# A nanobody against a bacterial DUF86 protein

The target is a bacterial protein containing a DUF86 domain. The site is largely helical, with a few loop residues, and mixes hydrophobic side chains with polar and charged ones.

Target sequence: MFRDKSSLIDILNSCESIERFIRNKSKNDFYNDEMMQEAVIRKIEIIGEASNRVSEDLKNRFPDFPWKKMRAMRNIMIHMYDELELDIVWETANNDIPLLRNRMKEIIPLVEE

The binder is a 125-residue nanobody that starts from this sequence: EVQLVESGGGLVQPGGSLRLSCAASGFTFSDYAMSWVRQAPGKGLEWIGRIFVSGNTNYNPSLKSLVTISRDNSKNTLYLQMNSLRAEDTATYYCAKDERFLLLSRNPLDDLDYWGQGTTVTVSS

In silico complex, binder last:
């Protein structure tokens, strides 16, 4: 509760950053650009860290939201470099992040400071 | 109600090819990734692959050369093309709907929230 709104804003800002980083980019562009890869991955980790700070009370208000999966995203870096999982990062950034951004825009106004 | 109905199974000779279909209803098909899974007799579940909303595919590395997944959103239909079939490909094949958000999921079987009843493929001389 105390940090819920700021944590949701961190999630929203990170989603918007990812969308900006990949705007008008292809999957092949992503594969060939290590700087873009690092930037996207870091923002995904921030989303995971921020989601971990969200209170159980707020999570119970929005149970349809993927809180468990979001929390798991905070450890992405250890796994990605060793396993060629860039496909999964790209699909998350390209398919899931816009939906997450939209949902954050709906939720944030409903949260008390 | 979500429904997934597989068809196209049957008996096929080794080296043969087969295309399975999955008719989907009860949800907006084009909004979800879809998966194929199989289970050989007496074995555990084996994820075959996934087709994303974007149309990109991701396959189990051990099956990648043998299968192709496609979808036709105008017909709400998922397809699995299998080639060069072997006796060990004998299994029940399931169509499955992924969850809305995949979010870096690494175990594809954990993402599947609705399953069809399956169609049986037998590869035998």
């Amino acid at each position: 509760m105390f940090r819920d709104k700021s944590s949701l804003i961190d999630i929203l800002n990170s989603c918007e950053s990812i969308e900006r980083f990949i705007r008008n980019k292809s999957k092949n562009d992503f594969y060939n650009d290590e700087m873009m890869q690092e930037a996207v991955i870091r923002k995904i980790e921030i989303i995971g860290e921020a989601s971990n700070r969200v209170s159980e009370d707020l999570k119970n208000r929005f149970p349809d939201f993927p809180w468990k999966k979001m929390r798991a995203m905070r450890n992405i870096m250890i796994h990605m470099y060793d396993e060629l999982e860039l496909d999964i990062v790209w699909e998350t950034a390209n398919n899931d992040i816009p939906l997450l951004r939209n949902r954050m825009k709906e939720i944030i106004p409903l949260v008390e400071e | 109600e979500v429904q997934l109905v597989e068809s196209g199974g049957g008996l096929v000779q080794p080296g043969g090819s087969l295309r399975l279909s999955c008719a989907a209803s009860g949800f907006t098909f084009s909004d979800y990734a879809m998966s194929w899974v199989r289970q050989a007799p007496g074995k555990g579940l084996e994820w075959i692959g996934r087709i994303f909303v974007s149309g990109n595919t991701n396959y189990n590395p051990s099956l990648k050369s043998l299968v192709t997944i496609s979808r036709d959103n105008s017909k709400n239909t998922l397809y699995l093309q299998m080639n060069s079939l072997r006796a060990e490909d004998t299994a029940t094949y399931y169509c499955a709907k992924d969850e809305r958000f995949l979010l870096l999921s690494r175990n594809p079987l954990d993402d599947l929230d609705y399953w069809g009843q399956g169609t049986t493929v037998t590869v035998s001389s």

Residues are numbered sequentially along each chain, with no antibody numbering scheme. All structures and outcomes here are computed rather than measured, and real binding may differ. Each trial mutates the running best, initially the starting design.

## The CDR2 loop

Does N56V, which replaces an asparagine hydrogen-bonded to the target's E91, do anything to binding? Yes, it weakens predicted binding. The variant cannot be placed reliably on the target, so the cause is uncertain.

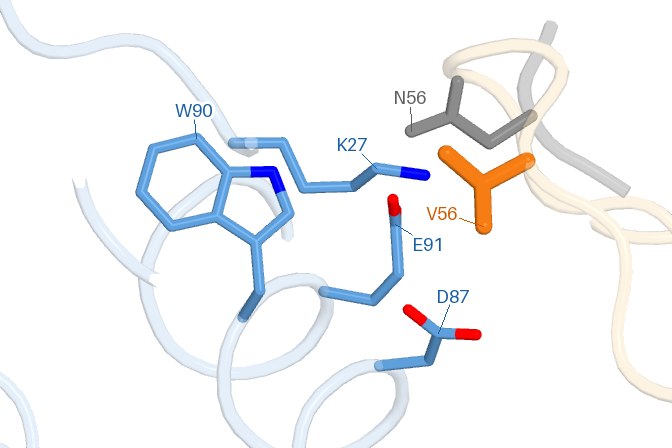
N56V, with the old side chain in gray, the new one in orange and target residues K27, D87, W90 and E91 in blue. Each close-up shows one of several predicted models, with close polar atoms joined by dashes; the text follows the consensus of the predictions, so the two can differ.

Does F52T, which removes a ring resting against the target's E91, make the nanobody a weaker binder? Yes, it is predicted to be far weaker, with no dependable binding position. Threonine may be too small to replace that packing in an otherwise unchanged loop.

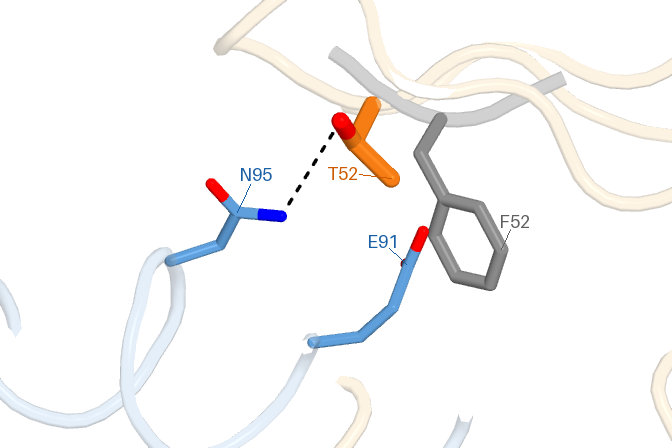
F52T beside target residues E91 and N95.

Should F52T, V53I and S54T go forward together, given that F52 leans on the target's E91, S54 hydrogen-bonds to it and V53 has no stable contact? Yes, they boost predicted binding, and this becomes the running best. T52 now meets the target's N95, I53 makes a backbone hydrogen bond to N95 and lies against N95 and L99, and T54 hydrogen-bonds to N94, including its backbone. The binder's R50 gains a salt bridge to E91, while N56 leaves E91 for the target's W90 and N94. Since F52T fares badly alone, the gain probably depends on its new neighbours helping the loop settle differently.

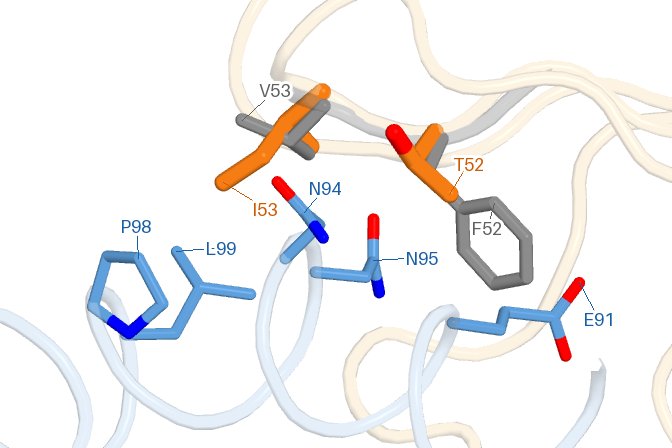
V53I and F52T, with the two designs overlaid, near target residues E91, N94, N95, P98 and L99.

## Along CDR3

Is binding enhanced by S105D, at a serine that only grazes the target's I88? No, predicted binding is greatly diminished, and the variant's placement is unclear. So slight a contact explains little, though a negative charge may be costly beside this hydrophobic part of the target.

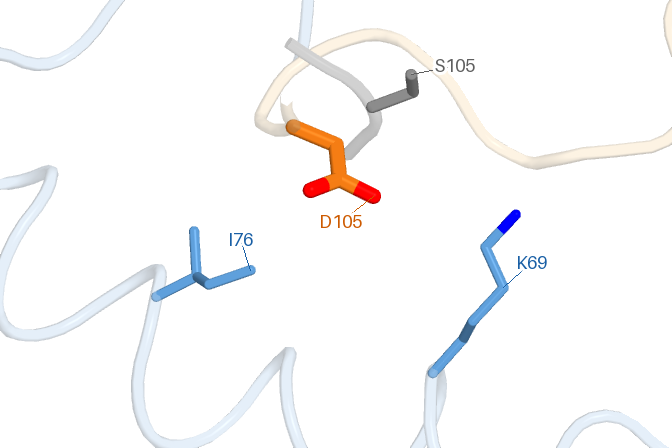
S105D, with the two designs overlaid, near target residues K69 and I76.

Does L112I, at a leucine with no consistent target contact, give better affinity than the running best has? Yes, predicted affinity is better, and the mutation is kept. Isoleucine makes no consistent contact either, so any benefit is presumably indirect, perhaps through the shape of CDR3.

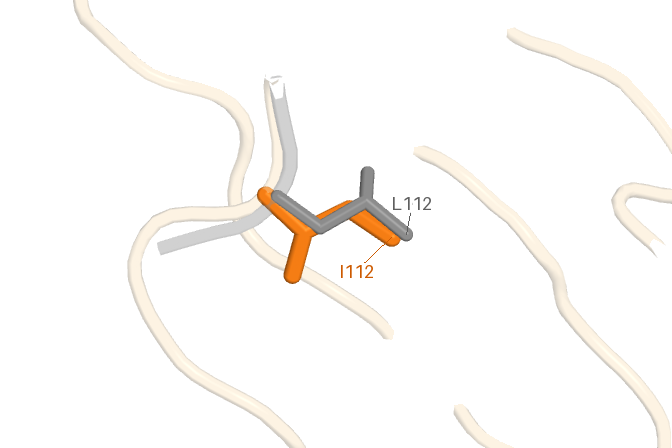
L112I, with no target residue close enough to be drawn.

## CDR2 against the target's helical surface

How does N56V alter recognition now that the asparagine hydrogen-bonds to the target's W90 and rests on N94? Modelled recognition worsens sharply, and no reliable arrangement of the complex emerges. Valine branches right next to the backbone, which may suit this part of the loop poorly.

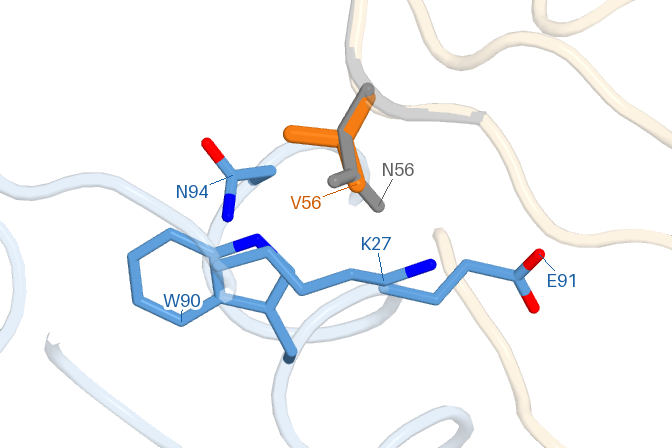
N56V, with the two designs overlaid, near target residues K27, W90, E91 and N94.

Does N56W, replacing that same partner of the target's W90 and N94, change binding at all? Not really: it is predicted to be neutral and is not kept. Tryptophan spreads across the target's K27, D87, W90 and E91, but the binder's T54 and T57 lose hydrogen bonds to N94 and K27, respectively. The gains and losses plausibly cancel.

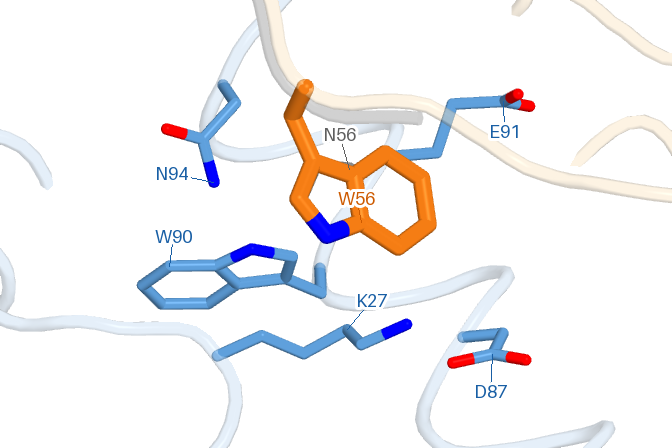
N56W among target residues K27, D87, W90, E91 and N94.

Does T52Q, at the threonine lying against the target's N95, make for a weaker binder? Yes, a much weaker one in the prediction. Glutamine still reaches N95, but the binder's I53 loses its hold there and R50 loses its salt bridge to E91. The binder's R100 pairs with the target's D64 while nearing the target's like-charged R103. The longer side chain seems to push the nanobody out of position.

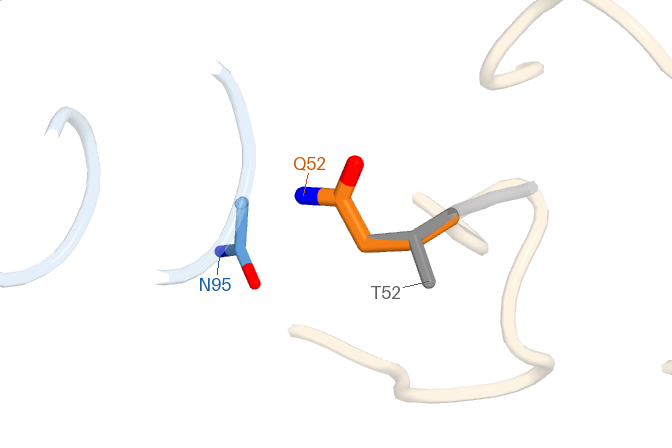
T52Q, with the two designs overlaid, beside target residue N95.

## The CDR3 loop and its base

Should R100L, L103V and L104E join the design? R100 only brushes the target, whereas L103 nestles among the target's P66, K69, M70, M73 and D96, and L104 among M73, I76, I88, V89 and T92. No, the set severely undermines predicted binding and leaves no trustworthy pose. Putting glutamate in a hydrophobic pocket is a likely cause, although the three effects cannot be separated.

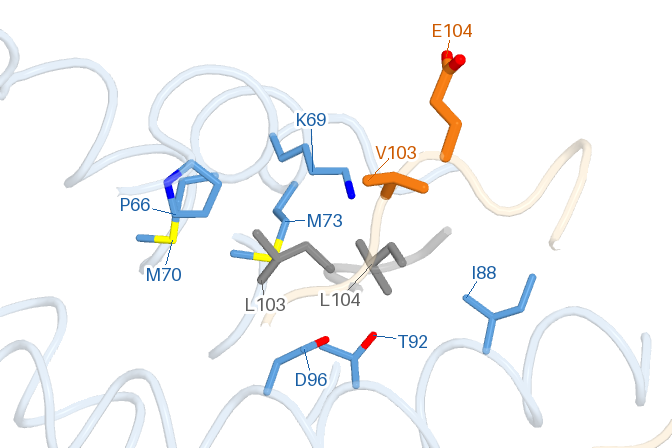
L104E and L103V, with the two designs overlaid, near target residues P66, K69, M70, M73, I88, T92 and D96.

Is binding enhanced by R106F, where arginine forms a salt bridge with the target's E85 and touches I88? No, computed binding falls steeply. The ring contacts the target's H79, E85 and I88 but cannot pair with a charge, and the binder's I53 and T54 lose contacts too. Both changes may contribute.

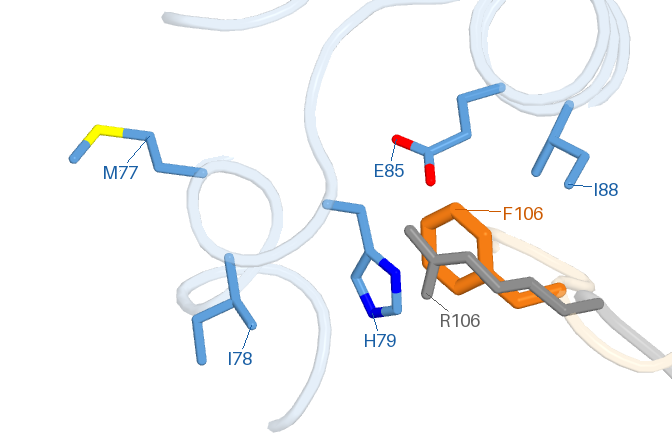
R106F near target residues M77, I78, H79, E85 and I88.

Does D98H, at an aspartate with no lasting target contact, improve on the affinity of the running best? Yes, expected affinity is better, and the mutation is carried forward. Histidine has no lasting contact either, so the interface does not explain the gain.

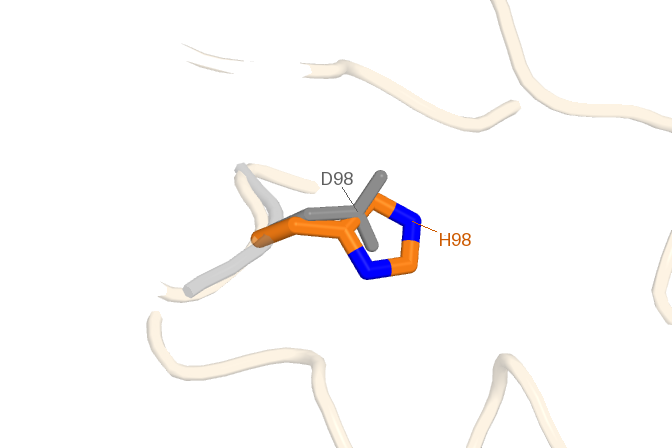
D98H, with no target residue near enough to be shown.

How does F101M alter recognition, given that the ring sits against the target's P66, L99 and L100 and its backbone hydrogen-bonds to K69? Predicted recognition becomes far worse. Methionine keeps all of these except P66, while the binder's T54 and N56 lose contacts with the target's N94. A flexible chain probably fills this space less well than a flat ring.

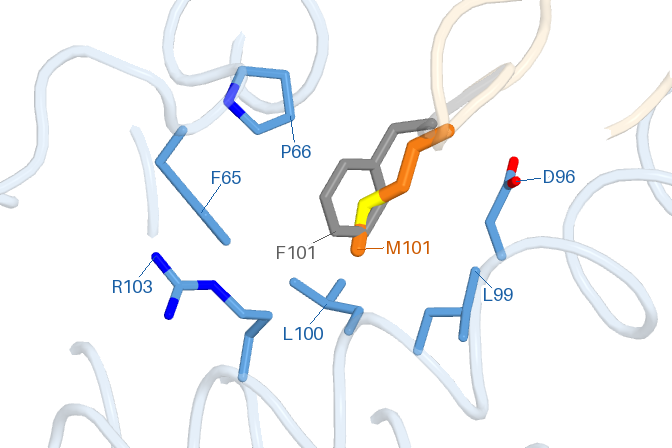
F101M among target residues F65, P66, D96, L99, L100 and R103.

## The surface shared by CDR2 and CDR3

Do T52S, N56D and F101H affect binding, when T52 touches the target's E91 and N95, N56 meets W90 and N94, and F101 covers P66, L99 and L100? Yes, they greatly weaken predicted binding, and the pose becomes uncertain. A lost methyl group, an acid near the target's E91 and a polar ring on a hydrophobic patch could each be responsible.

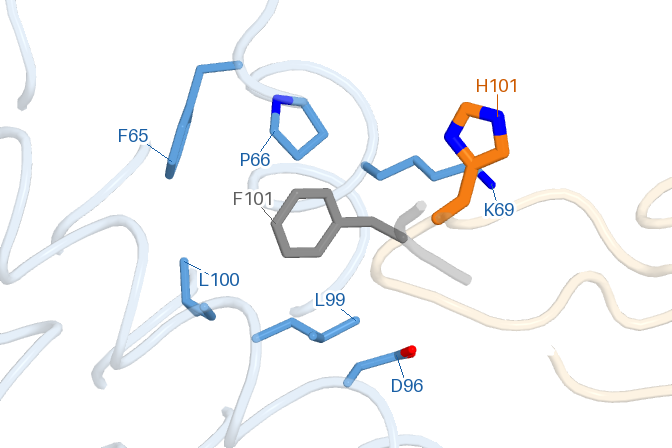
F101H among target residues F65, P66, K69, D96, L99 and L100.

Do T52G, T54L and F101L make a weaker binder, with T52 and F101 placed as just described and T54 hydrogen-bonded to the target's N94? Yes, the modelled binder is far weaker. G52 scarcely reaches the target's N95, and L54 touches N94 without hydrogen bonds. The binder's N56 and N58 also lose bonds to W90 and K27. L101 retains the ring's partners, which points toward CDR2 as the problem without proving it.

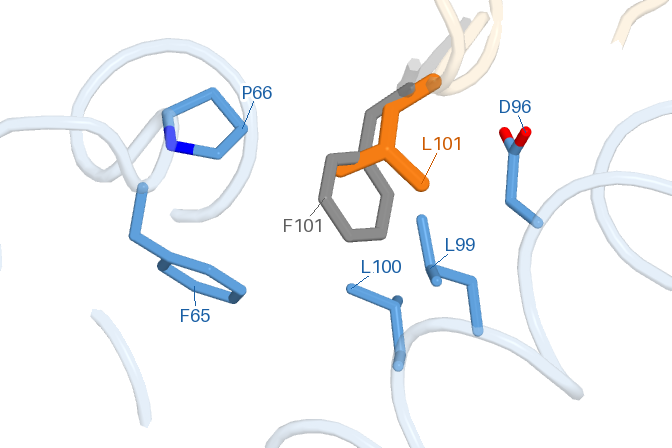
F101L among target residues F65, P66, D96, L99 and L100.

Should N56A, which trims the asparagine that bonds to the target's W90 and rests on N94, go forward? Yes, it boosts predicted binding and enters the running best. Alanine keeps the N94 contact, while the binder's T52 gains one with N94 and R106 with the target's M80. The W90 bond appears dispensable, and a small, unbranched residue may let the loop sit more comfortably.

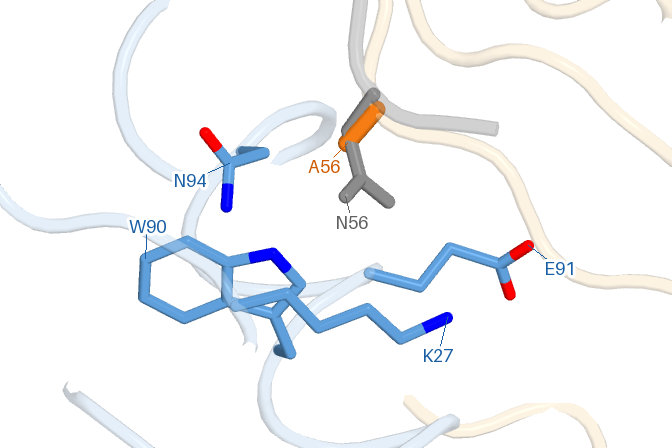
N56A near target residues K27, W90, E91 and N94.

Is binding enhanced by I53V, T54S and R100K, where I53 lies on the target's N95, P98 and L99, T54 bonds to N94, and R100 skims N95, D96 and L99? No, it is predicted to be much diminished. K100 settles against the target's L99, but V53 hardly reaches N95, S54 has no stable contact, and T52 and A56 pull away from N94. This resembles the poor result of F52T alone, suggesting that T52 needs I53, T54 or both, though R100K may also matter.

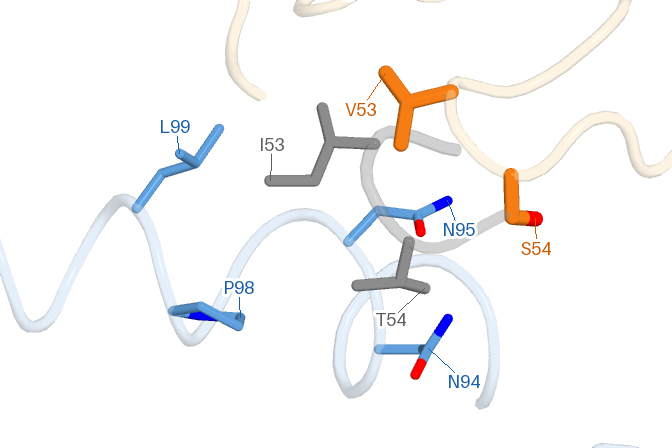
I53V and T54S near target residues N94, N95, P98 and L99.

## Aliphatic side chains at the interface

Does L104V give better affinity than the running best, whose leucine fills the pocket formed by the target's M73, I76, M77, L84, I88, V89 and T92? No, predicted affinity is poorer. Valine preserves a backbone hydrogen bond to T92 but no longer packs against L84, V89 or T92. It is probably too short for the pocket.

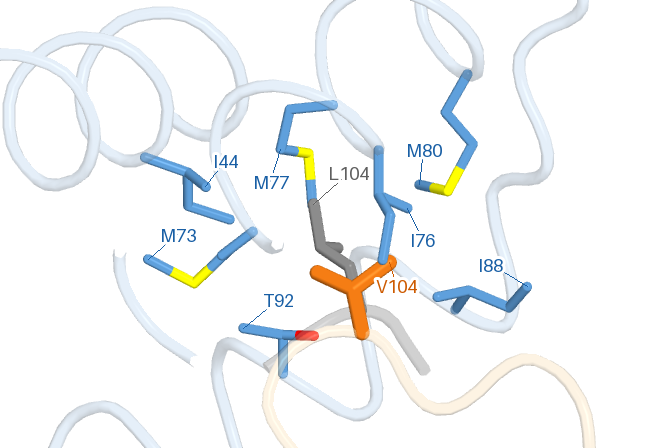
L104V among target residues I44, M73, I76, M77, M80, I88 and T92.

How does I53L alter recognition, when isoleucine touches the target's N95, P98 and L99 and bonds to N95 through its backbone? Computed recognition worsens greatly. Leucine touches the same residues but loses the hydrogen bond, and CDR3 loses contact with the target's M77 and M80. Moving the side chain's branch may shift the backbone out of alignment.

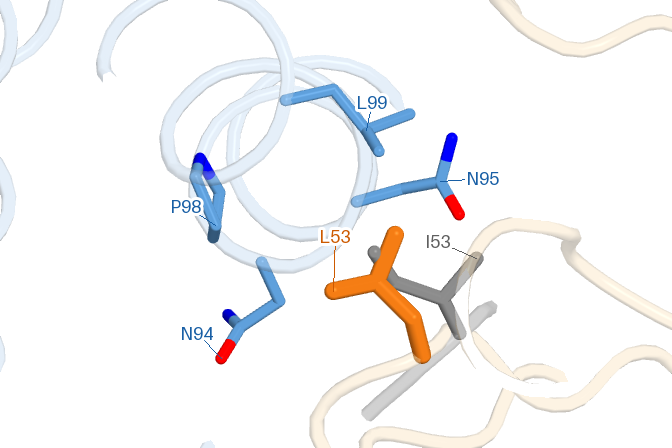
I53L near target residues N94, N95, P98 and L99.

Does L102F do anything to binding, at a leucine that lies against the target's E91 and N95 and bonds to D96 through its backbone? Yes, it sharply weakens predicted binding. The ring keeps those contacts and adds packing against D96, but the binder's F101 loses its backbone bond to K69, and contacts with the target's M77 and M80 disappear. The extra bulk may displace the rest of CDR3.

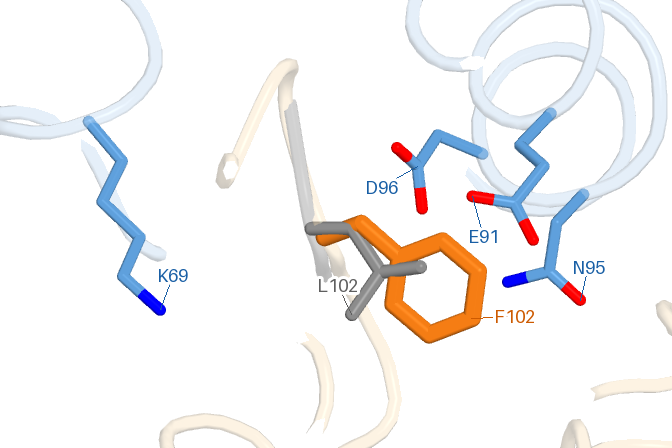
L102F near target residues K69, E91, N95 and D96.

## The whole interface

The best design overall carries F52T, V53I, S54T, N56A, D98H and L112I. It is predicted to bind far better than the starting design, and its interface is modelled with confidence.

Final sequence: EVQLVESGGGLVQPGGSLRLSCAASGFTFSDYAMSWVRQAPGKGLEWIGRITITGATNYNPSLKSLVTISRDNSKNTLYLQMNSLRAEDTATYYCAKHERFLLLSRNPLDDIDYWGQGTTVTVSS

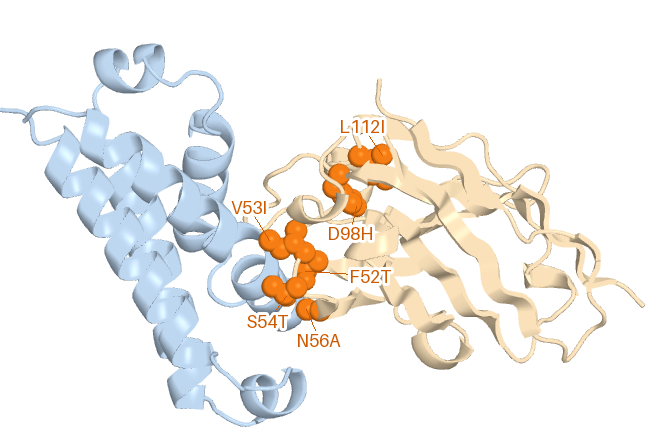
The final complex, with the target in pale blue, the binder in pale orange and side chains that differ from the start as orange spheres.

So what does this target want from a binder? The predictions favor a hydrophobic CDR3 stretch of closely matched shape: phenylalanine at 101 over the target's P66, L99 and L100, leucines at 102 and 103, and a leucine at 104 reaching into the pocket around the target's M73, I76 and V89. The backbone of this stretch hydrogen-bonds to the target's K69, D96 and T92. Around it, the binder's E99 and D111 pair with K69 and its R50 with E91, and arginine is preferred to phenylalanine at 106.

In CDR2, the predictions favor T52, I53 and T54 as a set against the target's N94 and N95, with a small alanine at binder position 56. The binder's H98 and I112 help without steady target contact. The predictions disfavor valine at 56, glutamine at 52 and aspartate at 105, and probably a charge at 104. Even conservative mutations such as I53L, F101M, L102F and L104V lower predicted affinity, so hydrophobic side chains here appear to need the matching shape as well.